The target is an adhesin from Emticicia.

Target sequence: MIVFTPEAKKEILRTFSSPGIPDGYALRVGMKGGACSGSYLLGLDKASVHDEVYEIEGVVVVIDRRHLMYVIGTKIDYTQTDAGAGFVIMKE

Starting nanobody, numbered sequentially along the chain: QVQLVESGGGLVQAGDSLRLSCAASGRTFSRYGMGWFRQALGKEREFVAVIGPRRGRTYYTDSVKGRFTISRDNAKNTVYLQMNSLKPEDTAVYYCARPRDSELLKSSDPDKYDYWGQGTQVTVSS

In silico complex, binder last:
Amino acid sequence: MIVFTPEAKKEILRTFSSPGIPDGYALRVGMKGGACSGSYLLGLDKASVHDEVYEIEGVVVVIDRRHLMYVIGTKIDYTQTDAGAGFVIMKE
Amino acid sequence: QVQLVESGGGLVQAGDSLRLSCAASGRTFSRYGMGWFRQALGKEREFVAVIGPRRGRTYYTDSVKGRFTISRDNAKNTVYLQMNSLKPEDTAVYYCARPRDSELLKSSDPDKYDYWGQGTQVTVSS
């Protein structure tokens, strides 16, 4: 399914501990733009009728059904990049 | 594999309540989400409610929110559907289902569920 590094999981759970997060919000993993030419998207969102919802190692993840085949098998890391600390999503 | 057996269906009047039960076989019950679907005559199976693993999150189709409550008892390997304020539109065969994937909390797609019970009939007369 989707895999989180320890660093990514820690940062995600820290985010959900923030007092401003509404009930029912979870981690959206999806695609921005077209599936072939789009990029991965992470965000906070609620599930809708078109979403599949998963719990992966304590993280509740929301995935649009249309994006599912593209996000399965991805790894999510939180690490230092040239633009600063951030999430990195890889297919593999 | 896993066997699911529903019970608690029957004939009731509009406004009445019923509680459905689904007994599951096996030792891994608490690791999986469980769901209820229903199929009225001449219609496709429709998502009703799901409950995540352990004491997980619940999700409901809009037409039953506030009237139906899904719950689970992991010690008894049983999932329940408490149905209050029943309407004639709730008339259907109710099916208990379990996904193959233990990480799945909610899907309204019946094809995500590999294990199904035989169903229990609920009939609500006006």

Every structure and binding outcome here comes from computation, not measurement.

## Trial 1

Problem: In the parent (the best design so far), CDR3 residue Lys112 grazes target Glu52 and Leu68. Is Lys112Tyr worth ordering?

Solution: No, predicted binding drops sharply. The ring rests against target Glu52, Arg65 and Leu68, but binder Ser108 loses its hydrogen bond to Arg65. A positive charge probably suits the neighborhood of Glu52 better.

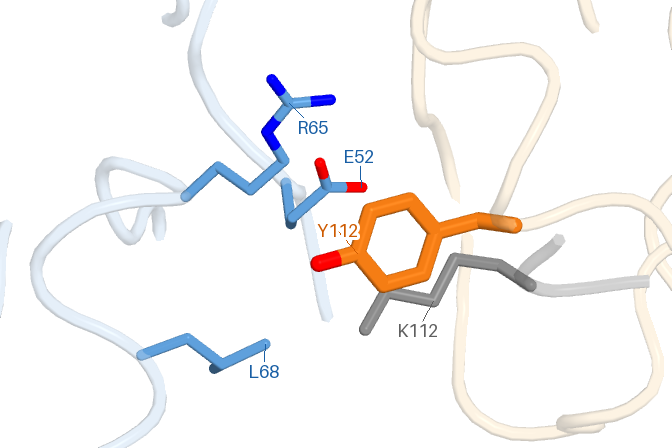
Lys112Tyr (old side chain gray, new orange) beside target Glu52, Arg65 and Leu68 (blue). Only one of the repeated predictions is pictured each time, with dashes for its possible hydrogen bonds; the text follows the consensus of the predictions, so the two can differ.

## Trial 2

Problem: In CDR3, Leu105 contacts target Val53, Tyr54, Glu55 and Val60. Lys106 hydrogen-bonds to the target backbone at Ser48, Val49, Asp51 and Val53, and Asp109 brushes target Arg65. After Leu105Met/Lys106Arg/Asp109Gly, how well is the binder expected to bind?

Solution: Less well. Methionine keeps leucine's contacts, but arginine drops the Val49 and Asp51 bonds, and binder Arg57 and Tyr59 lose their hold on target Val60 and Val53. Either loss may contribute.

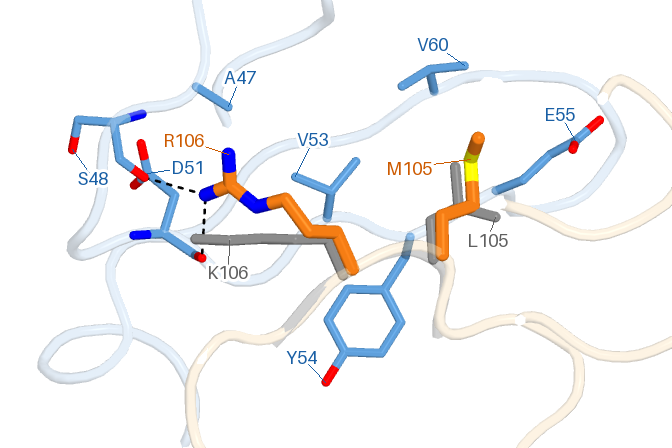
Leu105Met/Lys106Arg with target Ser48, Asp51, Val53 and Val60.

## Trial 3

Problem: Binder Asp101 skims target Tyr54, Lys106 bonds to the target's Ser48–Asp51 loop, and Ser108 hydrogen-bonds to target Arg65. Does Asp101Phe/Lys106Phe/Ser108Tyr improve predicted binding?

Solution: No, it is far worse, and no reliable complex emerges. Three new rings may crowd CDR3, though none can be blamed individually.

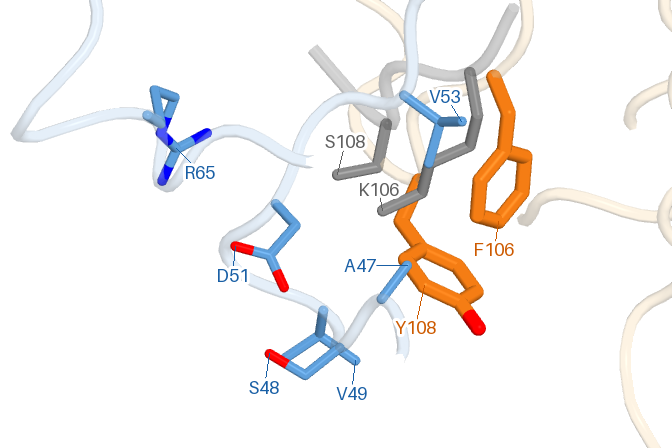
Lys106Phe/Ser108Tyr with target Ser48, Val49, Asp51 and Arg65.

## Trial 4

Problem: CDR3 residue Glu103 makes a backbone-to-backbone hydrogen bond with target Glu55. Does Glu103Lys make a better predicted binder?

Solution: No, it is about the same, so the parent stays. The bond survives, and because it uses no side-chain atoms, it plausibly tolerates the reversed charge.

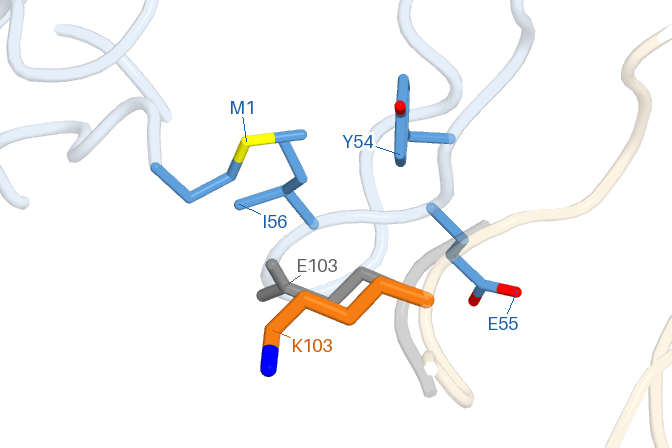
Glu103Lys with target Tyr54, Glu55 and Ile56.

## Trial 5

Problem: Binder Lys106 bonds to the target's Ser48–Asp51 loop, while Ser107 and Ser108 hydrogen-bond to target Glu52 and Arg65, respectively. Does Lys106His/Ser107Arg/Ser108Tyr weaken predicted binding?

Solution: Yes, greatly, leaving the binder without a dependable placement. Two much larger side chains may not fit where the serines sit.

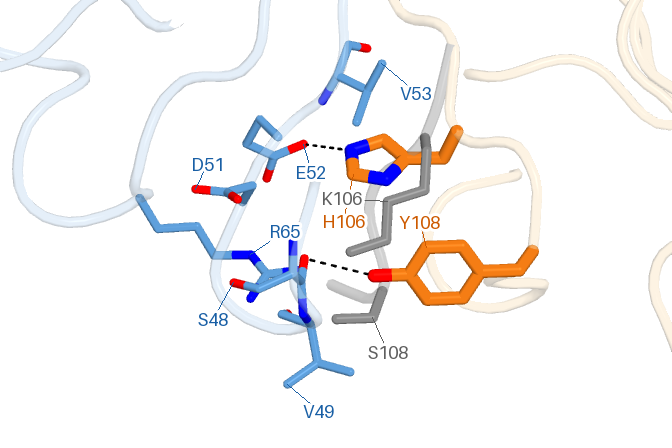
Lys106His/Ser108Tyr with target Asp51, Glu52, Val53 and Arg65.

## Trial 6

Problem: Binder Leu105 lies along the target's Val53–Glu55 strand and reaches Val60. Should Leu105Tyr go on the order list?

Solution: No, modelled binding falls steeply. Tyrosine keeps the strand contacts but misses Val60, and a new hydrogen bond from binder Arg57 to the target's Tyr25 backbone does not compensate. Leucine's compact, nonpolar shape probably fits the two valines better.

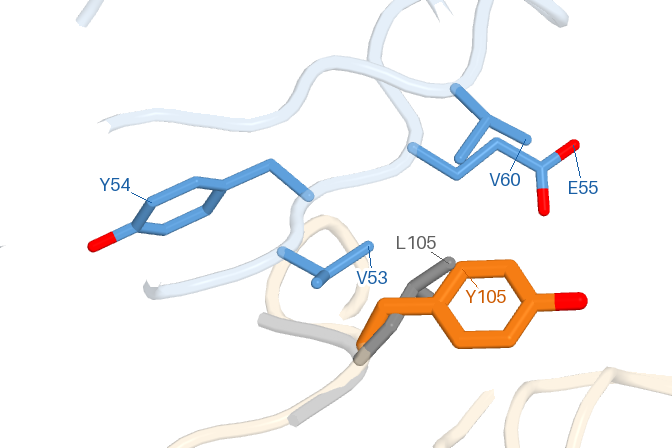
Leu105Tyr with target Val53, Tyr54, Glu55 and Val60.

## Trial 7

Problem: Binder Leu105 touches target Glu55 as well as Val53, Tyr54 and Val60. After Leu105Lys, what is the predicted binding?

Solution: Weaker than before. Lysine gains a salt bridge with Glu55 but leaves Val60, and binder Arg57 and Tyr59 also lose their valine contacts. The nonpolar packing appears more valuable than the ion pair.

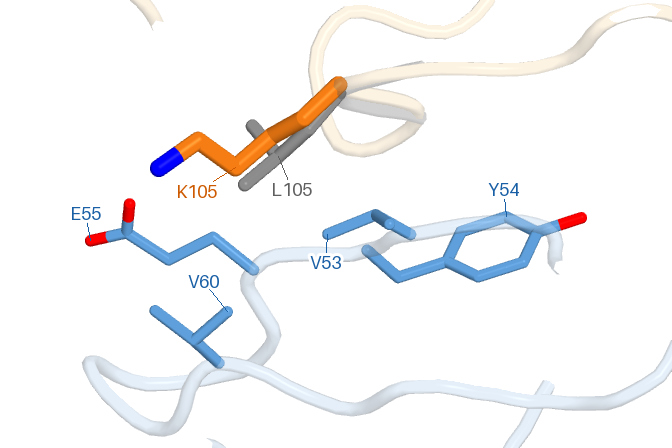
Leu105Lys with target Val53, Glu55 and Val60.

## Trial 8

Problem: CDR2 residue Tyr59 rests on target Val53, CDR3 residue Leu104 on target Tyr54, and Lys112 lies near target Glu52 and Leu68. Is Tyr59Met/Leu104Val/Lys112Ile expected to bind better?

Solution: No, much worse, with no trustworthy bound arrangement. Shrinking two packing residues and removing a positive charge could each hurt.

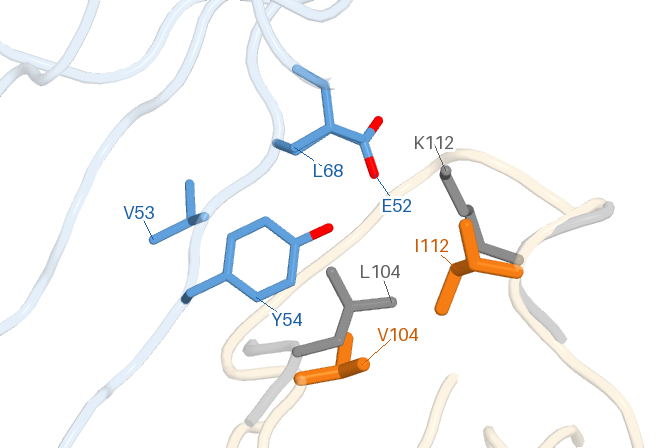
Leu104Val/Lys112Ile, overlaid on the parent's pose, with target Glu52, Tyr54 and Leu68.

## Trial 9

Problem: Binder Tyr59 contacts target Val53, Asp101 grazes target Tyr54, and Glu103 pairs its backbone with target Glu55. Does Tyr59Asn/Asp101Trp/Glu103Asp make a better predicted binder?

Solution: No, a far worse one, which cannot be placed with confidence. Losing the ring at 59 or adding bulk at 101 are possible causes.

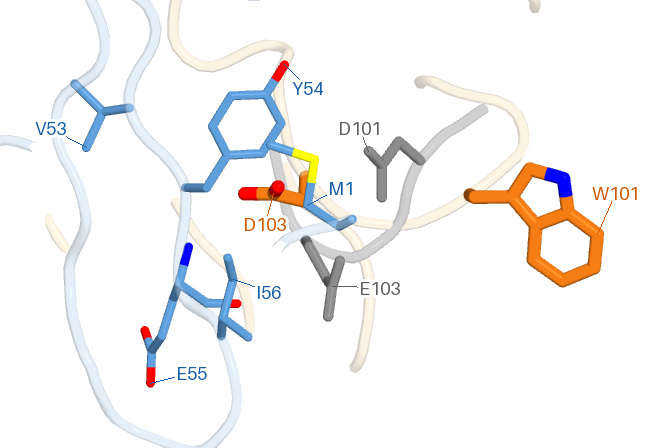
Asp101Trp/Glu103Asp, overlaid on the parent's pose, with target Tyr54 and Glu55.

## Trial 10

Problem: CDR3 residue Ser108 hydrogen-bonds to Arg65, on a target helix. Does Ser108Pro weaken predicted binding?

Solution: No, it strengthens it, and this variant becomes the parent. Proline packs against Arg65, which now forms a salt bridge with binder Asp109. Proline restricts the backbone and may hold the loop in a shape suited to that pairing.

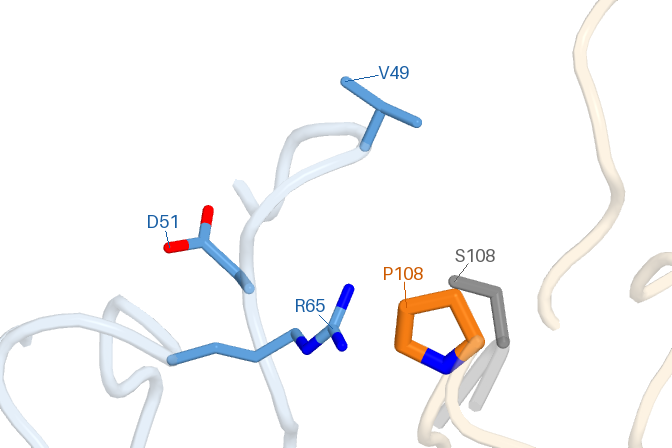
Ser108Pro with target Val49, Asp51 and Arg65.

## Trial 11

Problem: Binder Asp101 brushes target Tyr54, Lys106 now bonds to the target backbone at Ser48, Asp51 and Val53, and Ser107 hydrogen-bonds to target Glu52. Is Asp101Gln/Lys106Val/Ser107Thr one to order?

Solution: No, predicted binding collapses, and no credible pose remains. Valine and threonine both branch close to the backbone, which might disturb its pairing with the target strand.

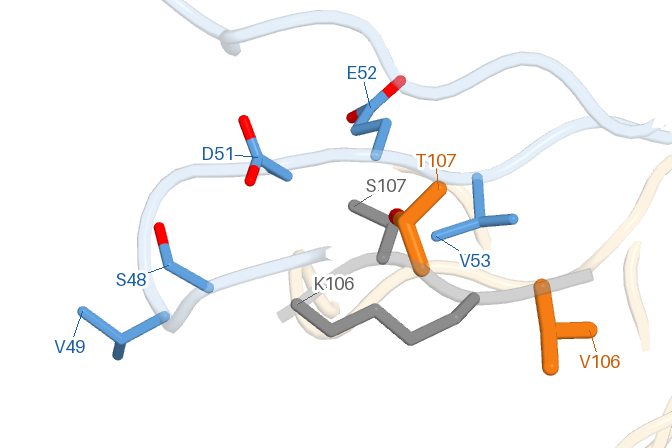
Lys106Val/Ser107Thr, overlaid on the parent's pose, with target Asp51, Glu52 and Val53.

## Trial 12

Problem: In this parent, Lys112 forms a salt bridge with target Glu52. After Lys112Arg, how well is it expected to bind?

Solution: About as well, so lysine stays. Arginine keeps the bridge and adds a hydrogen bond to target Tyr54, while binder Asp109 no longer crowds Glu52. The shared positive charge seems to be what counts.

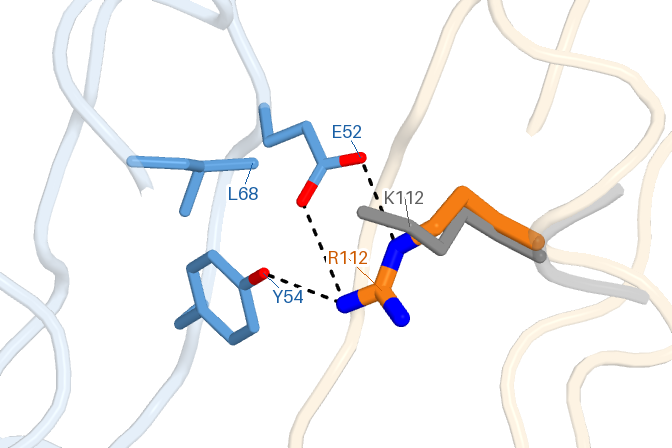
Lys112Arg with target Glu52, Tyr54 and Leu68.

## Trial 13

Problem: CDR2 residue Arg57 leans on target Val60, Glu103 shares a backbone bond with target Glu55, and Asp109 pairs with target Arg65. Does Arg57Trp/Glu103Trp/Asp109Glu improve predicted binding?

Solution: No, it is much worse. Those contacts persist, and Trp103 reaches target Met1 and Tyr54. However, binder Arg55 loses its bonds to target Glu55 and Gly58, and binder Tyr59 leaves Val53. The added bulk may displace CDR2.

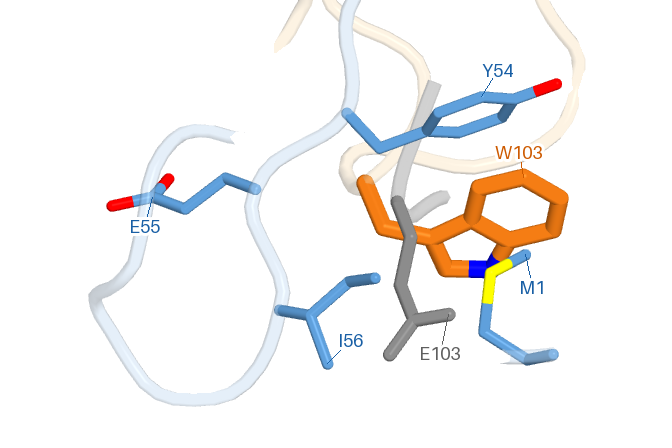
Glu103Trp with target Met1, Tyr54 and Glu55.

## Trial 14

Problem: Binder Lys106 reaches the backbone of target Ser48 and Asp51 while lying against Val53. Does Lys106His make a better predicted binder?

Solution: No, a worse one. Histidine keeps the packing and backbone bond with Val53 but loses both loop bonds, apparently with too little in return.

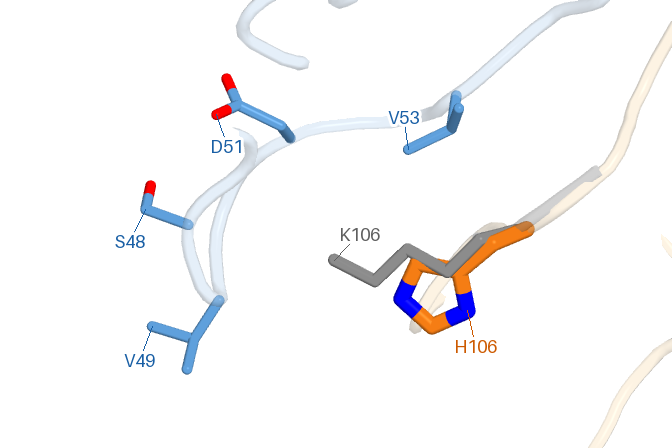
Lys106His with target Ser48, Asp51 and Val53.

## Trial 15

Problem: Binder Arg57 touches target Val60, Glu103 pairs with target Glu55, and Lys106 contacts target Ser48, Asp51 and Val53. Does Arg57Tyr/Glu103Lys/Lys106Leu weaken predicted binding?

Solution: No, it strengthens it, and all three mutations enter the parent. The pose shifts: Tyr57 spans target Gly24, Val53 and Val60, Lys103 packs against Glu55, and Leu106 keeps Val53 while giving up the loop bonds. Binder Arg55 switches its salt bridge from target Glu55 to Asp23, and framework Phe47 meets target Val49.

Broader nonpolar packing may offset the lost bonds. Glu103Lys alone changed little earlier, but the credit here cannot be divided.

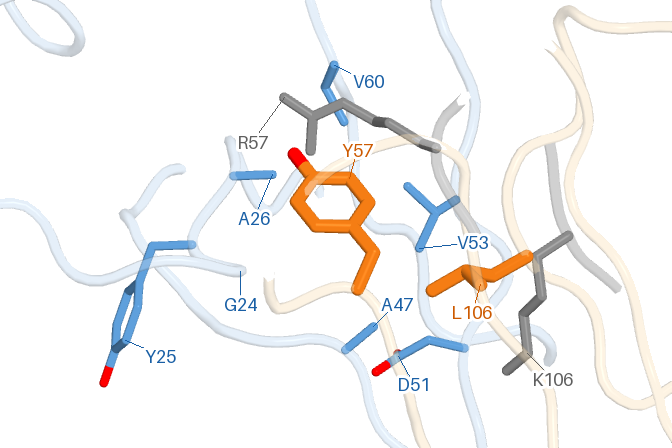
Arg57Tyr/Lys106Leu with target Gly24, Val53 and Val60.

## Trial 16

Problem: Binder Tyr59 now covers target Ala47–Val49 and bonds to the Asp51 backbone. Lys103 lies against target Glu55, and Pro108 against target Val49 and Arg65. Is Tyr59Arg/Lys103Arg/Pro108Ser worth ordering?

Solution: No, predicted binding drops. Arg59 and Ser108 hydrogen-bond to the target loop, and Arg103 reaches target Met1, but packing on Ala47, Ser48 and Arg65 disappears, as does binder Arg55's bridge to Asp23. Undoing the helpful proline probably contributes.

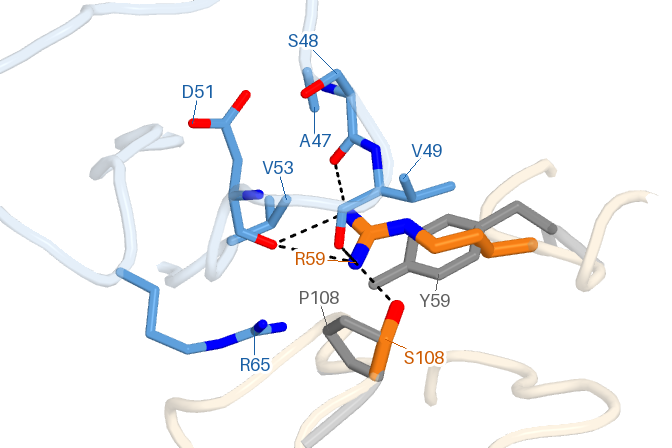
Tyr59Arg/Pro108Ser with target Ala47, Val49 and Arg65, the parent overlaid on the new pose.

## Trial 17

Problem: Binder Tyr57 and Leu105 both contact target Val53 and Val60, and Asp109 pairs with target Arg65. After Tyr57Leu/Leu105Glu/Asp109Asn, how well is it expected to bind?

Solution: Far less well, with no convincing complex. Placing a charge against the valines and removing a salt bridge are both plausible causes.

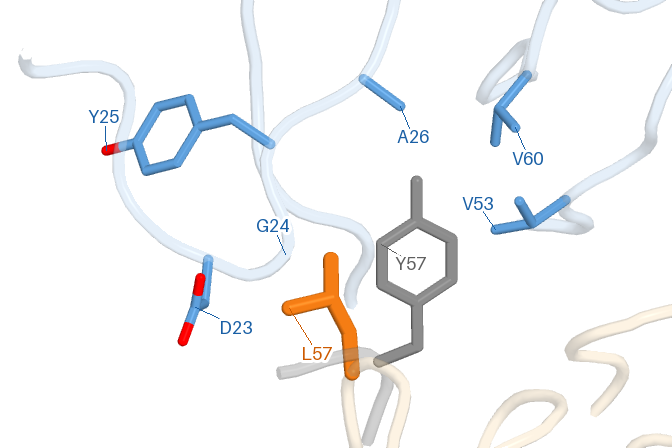
Tyr57Leu, overlaid on the parent's pose, with target Gly24, Val53 and Val60.

## Trial 18

Problem: Binder Tyr57 spans target Gly24, Val53 and Val60, Leu104 rests on target Tyr54, and Leu106 on Val53. Does Tyr57Trp/Leu104Ile/Leu106Arg improve predicted binding?

Solution: No, it is far worse. Ile104 keeps Tyr54 and Arg106 bonds to the target's Ser48–Asp51 loop, but Trp57 touches only Val53, and binder Arg55 lets go of target Asp23 and Gly24. The loop bonds seemingly cannot replace CDR2's grip.

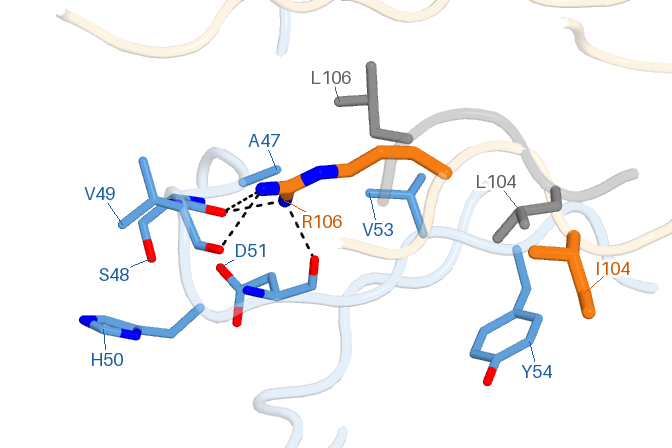
Leu104Ile/Leu106Arg with target Ser48, Asp51, Val53 and Tyr54.

## Trial 19

Problem: Binder Leu105 packs against target Val53, Tyr54 and Val60. Does Leu105Asp make a better predicted binder?

Solution: No, a much worse one, lacking any reliable pose. A short, charged side chain probably cannot cover this nonpolar patch and may be repelled by nearby target Glu55.

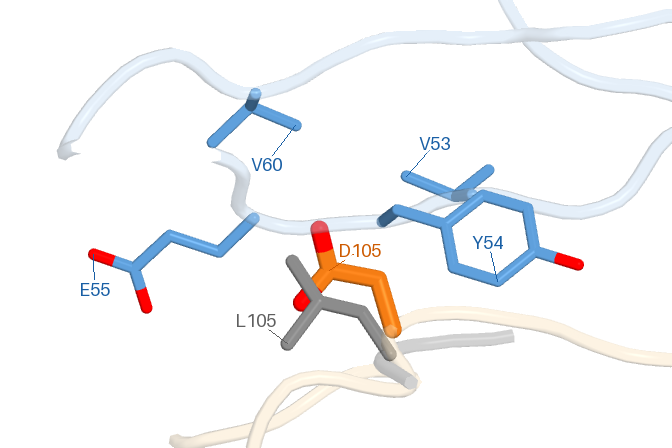
Leu105Asp, overlaid on the parent's pose, with target Val53, Glu55 and Val60.

## What this target wants

The best design, from trial 15, carries Arg57Tyr/Glu103Lys/Lys106Leu/Ser108Pro. It has a confidently modelled interface and is predicted to bind far better than the starting nanobody.

Final sequence: QVQLVESGGGLVQAGDSLRLSCAASGRTFSRYGMGWFRQALGKEREFVAVIGPRRGYTYYTDSVKGRFTISRDNAKNTVYLQMNSLKPEDTAVYYCARPRDSKLLLSPDPDKYDYWGQGTQVTVSS

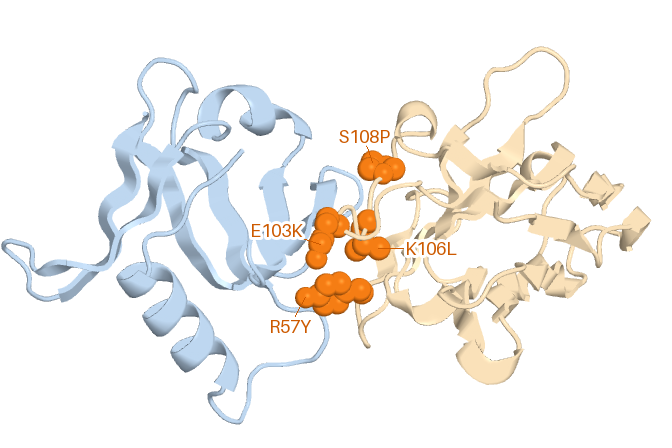
The final complex, with the target pale blue, the binder pale orange and the mutated side chains as orange spheres.

The predictions favor a CDR3 whose residues 103, 105 and 106 pair their backbone with the target's Val53–Glu55 strand. Nonpolar packing surrounds this pairing: binder Leu105 and Tyr57 on target Val53 and Val60, Leu106 on Val53, Leu104 on Tyr54, and Tyr59 on the Ala47–Val49 loop. Tyr57 and Leu106 are supported only as part of a combination.

At the edges, they favor proline at binder 108 beside Asp109, both facing target Arg65, and lysine or arginine at 112 facing target Glu52. Binder Ser107 also bonds to Glu52, and Arg55 pairs with target Asp23.

They disfavor charged or aromatic replacements for Leu105, histidine at 106, tyrosine at 112, and several bulky additions at once. Extra hydrogen bonds or salt bridges do not improve predicted binding in the variants that also lose packing on Val60.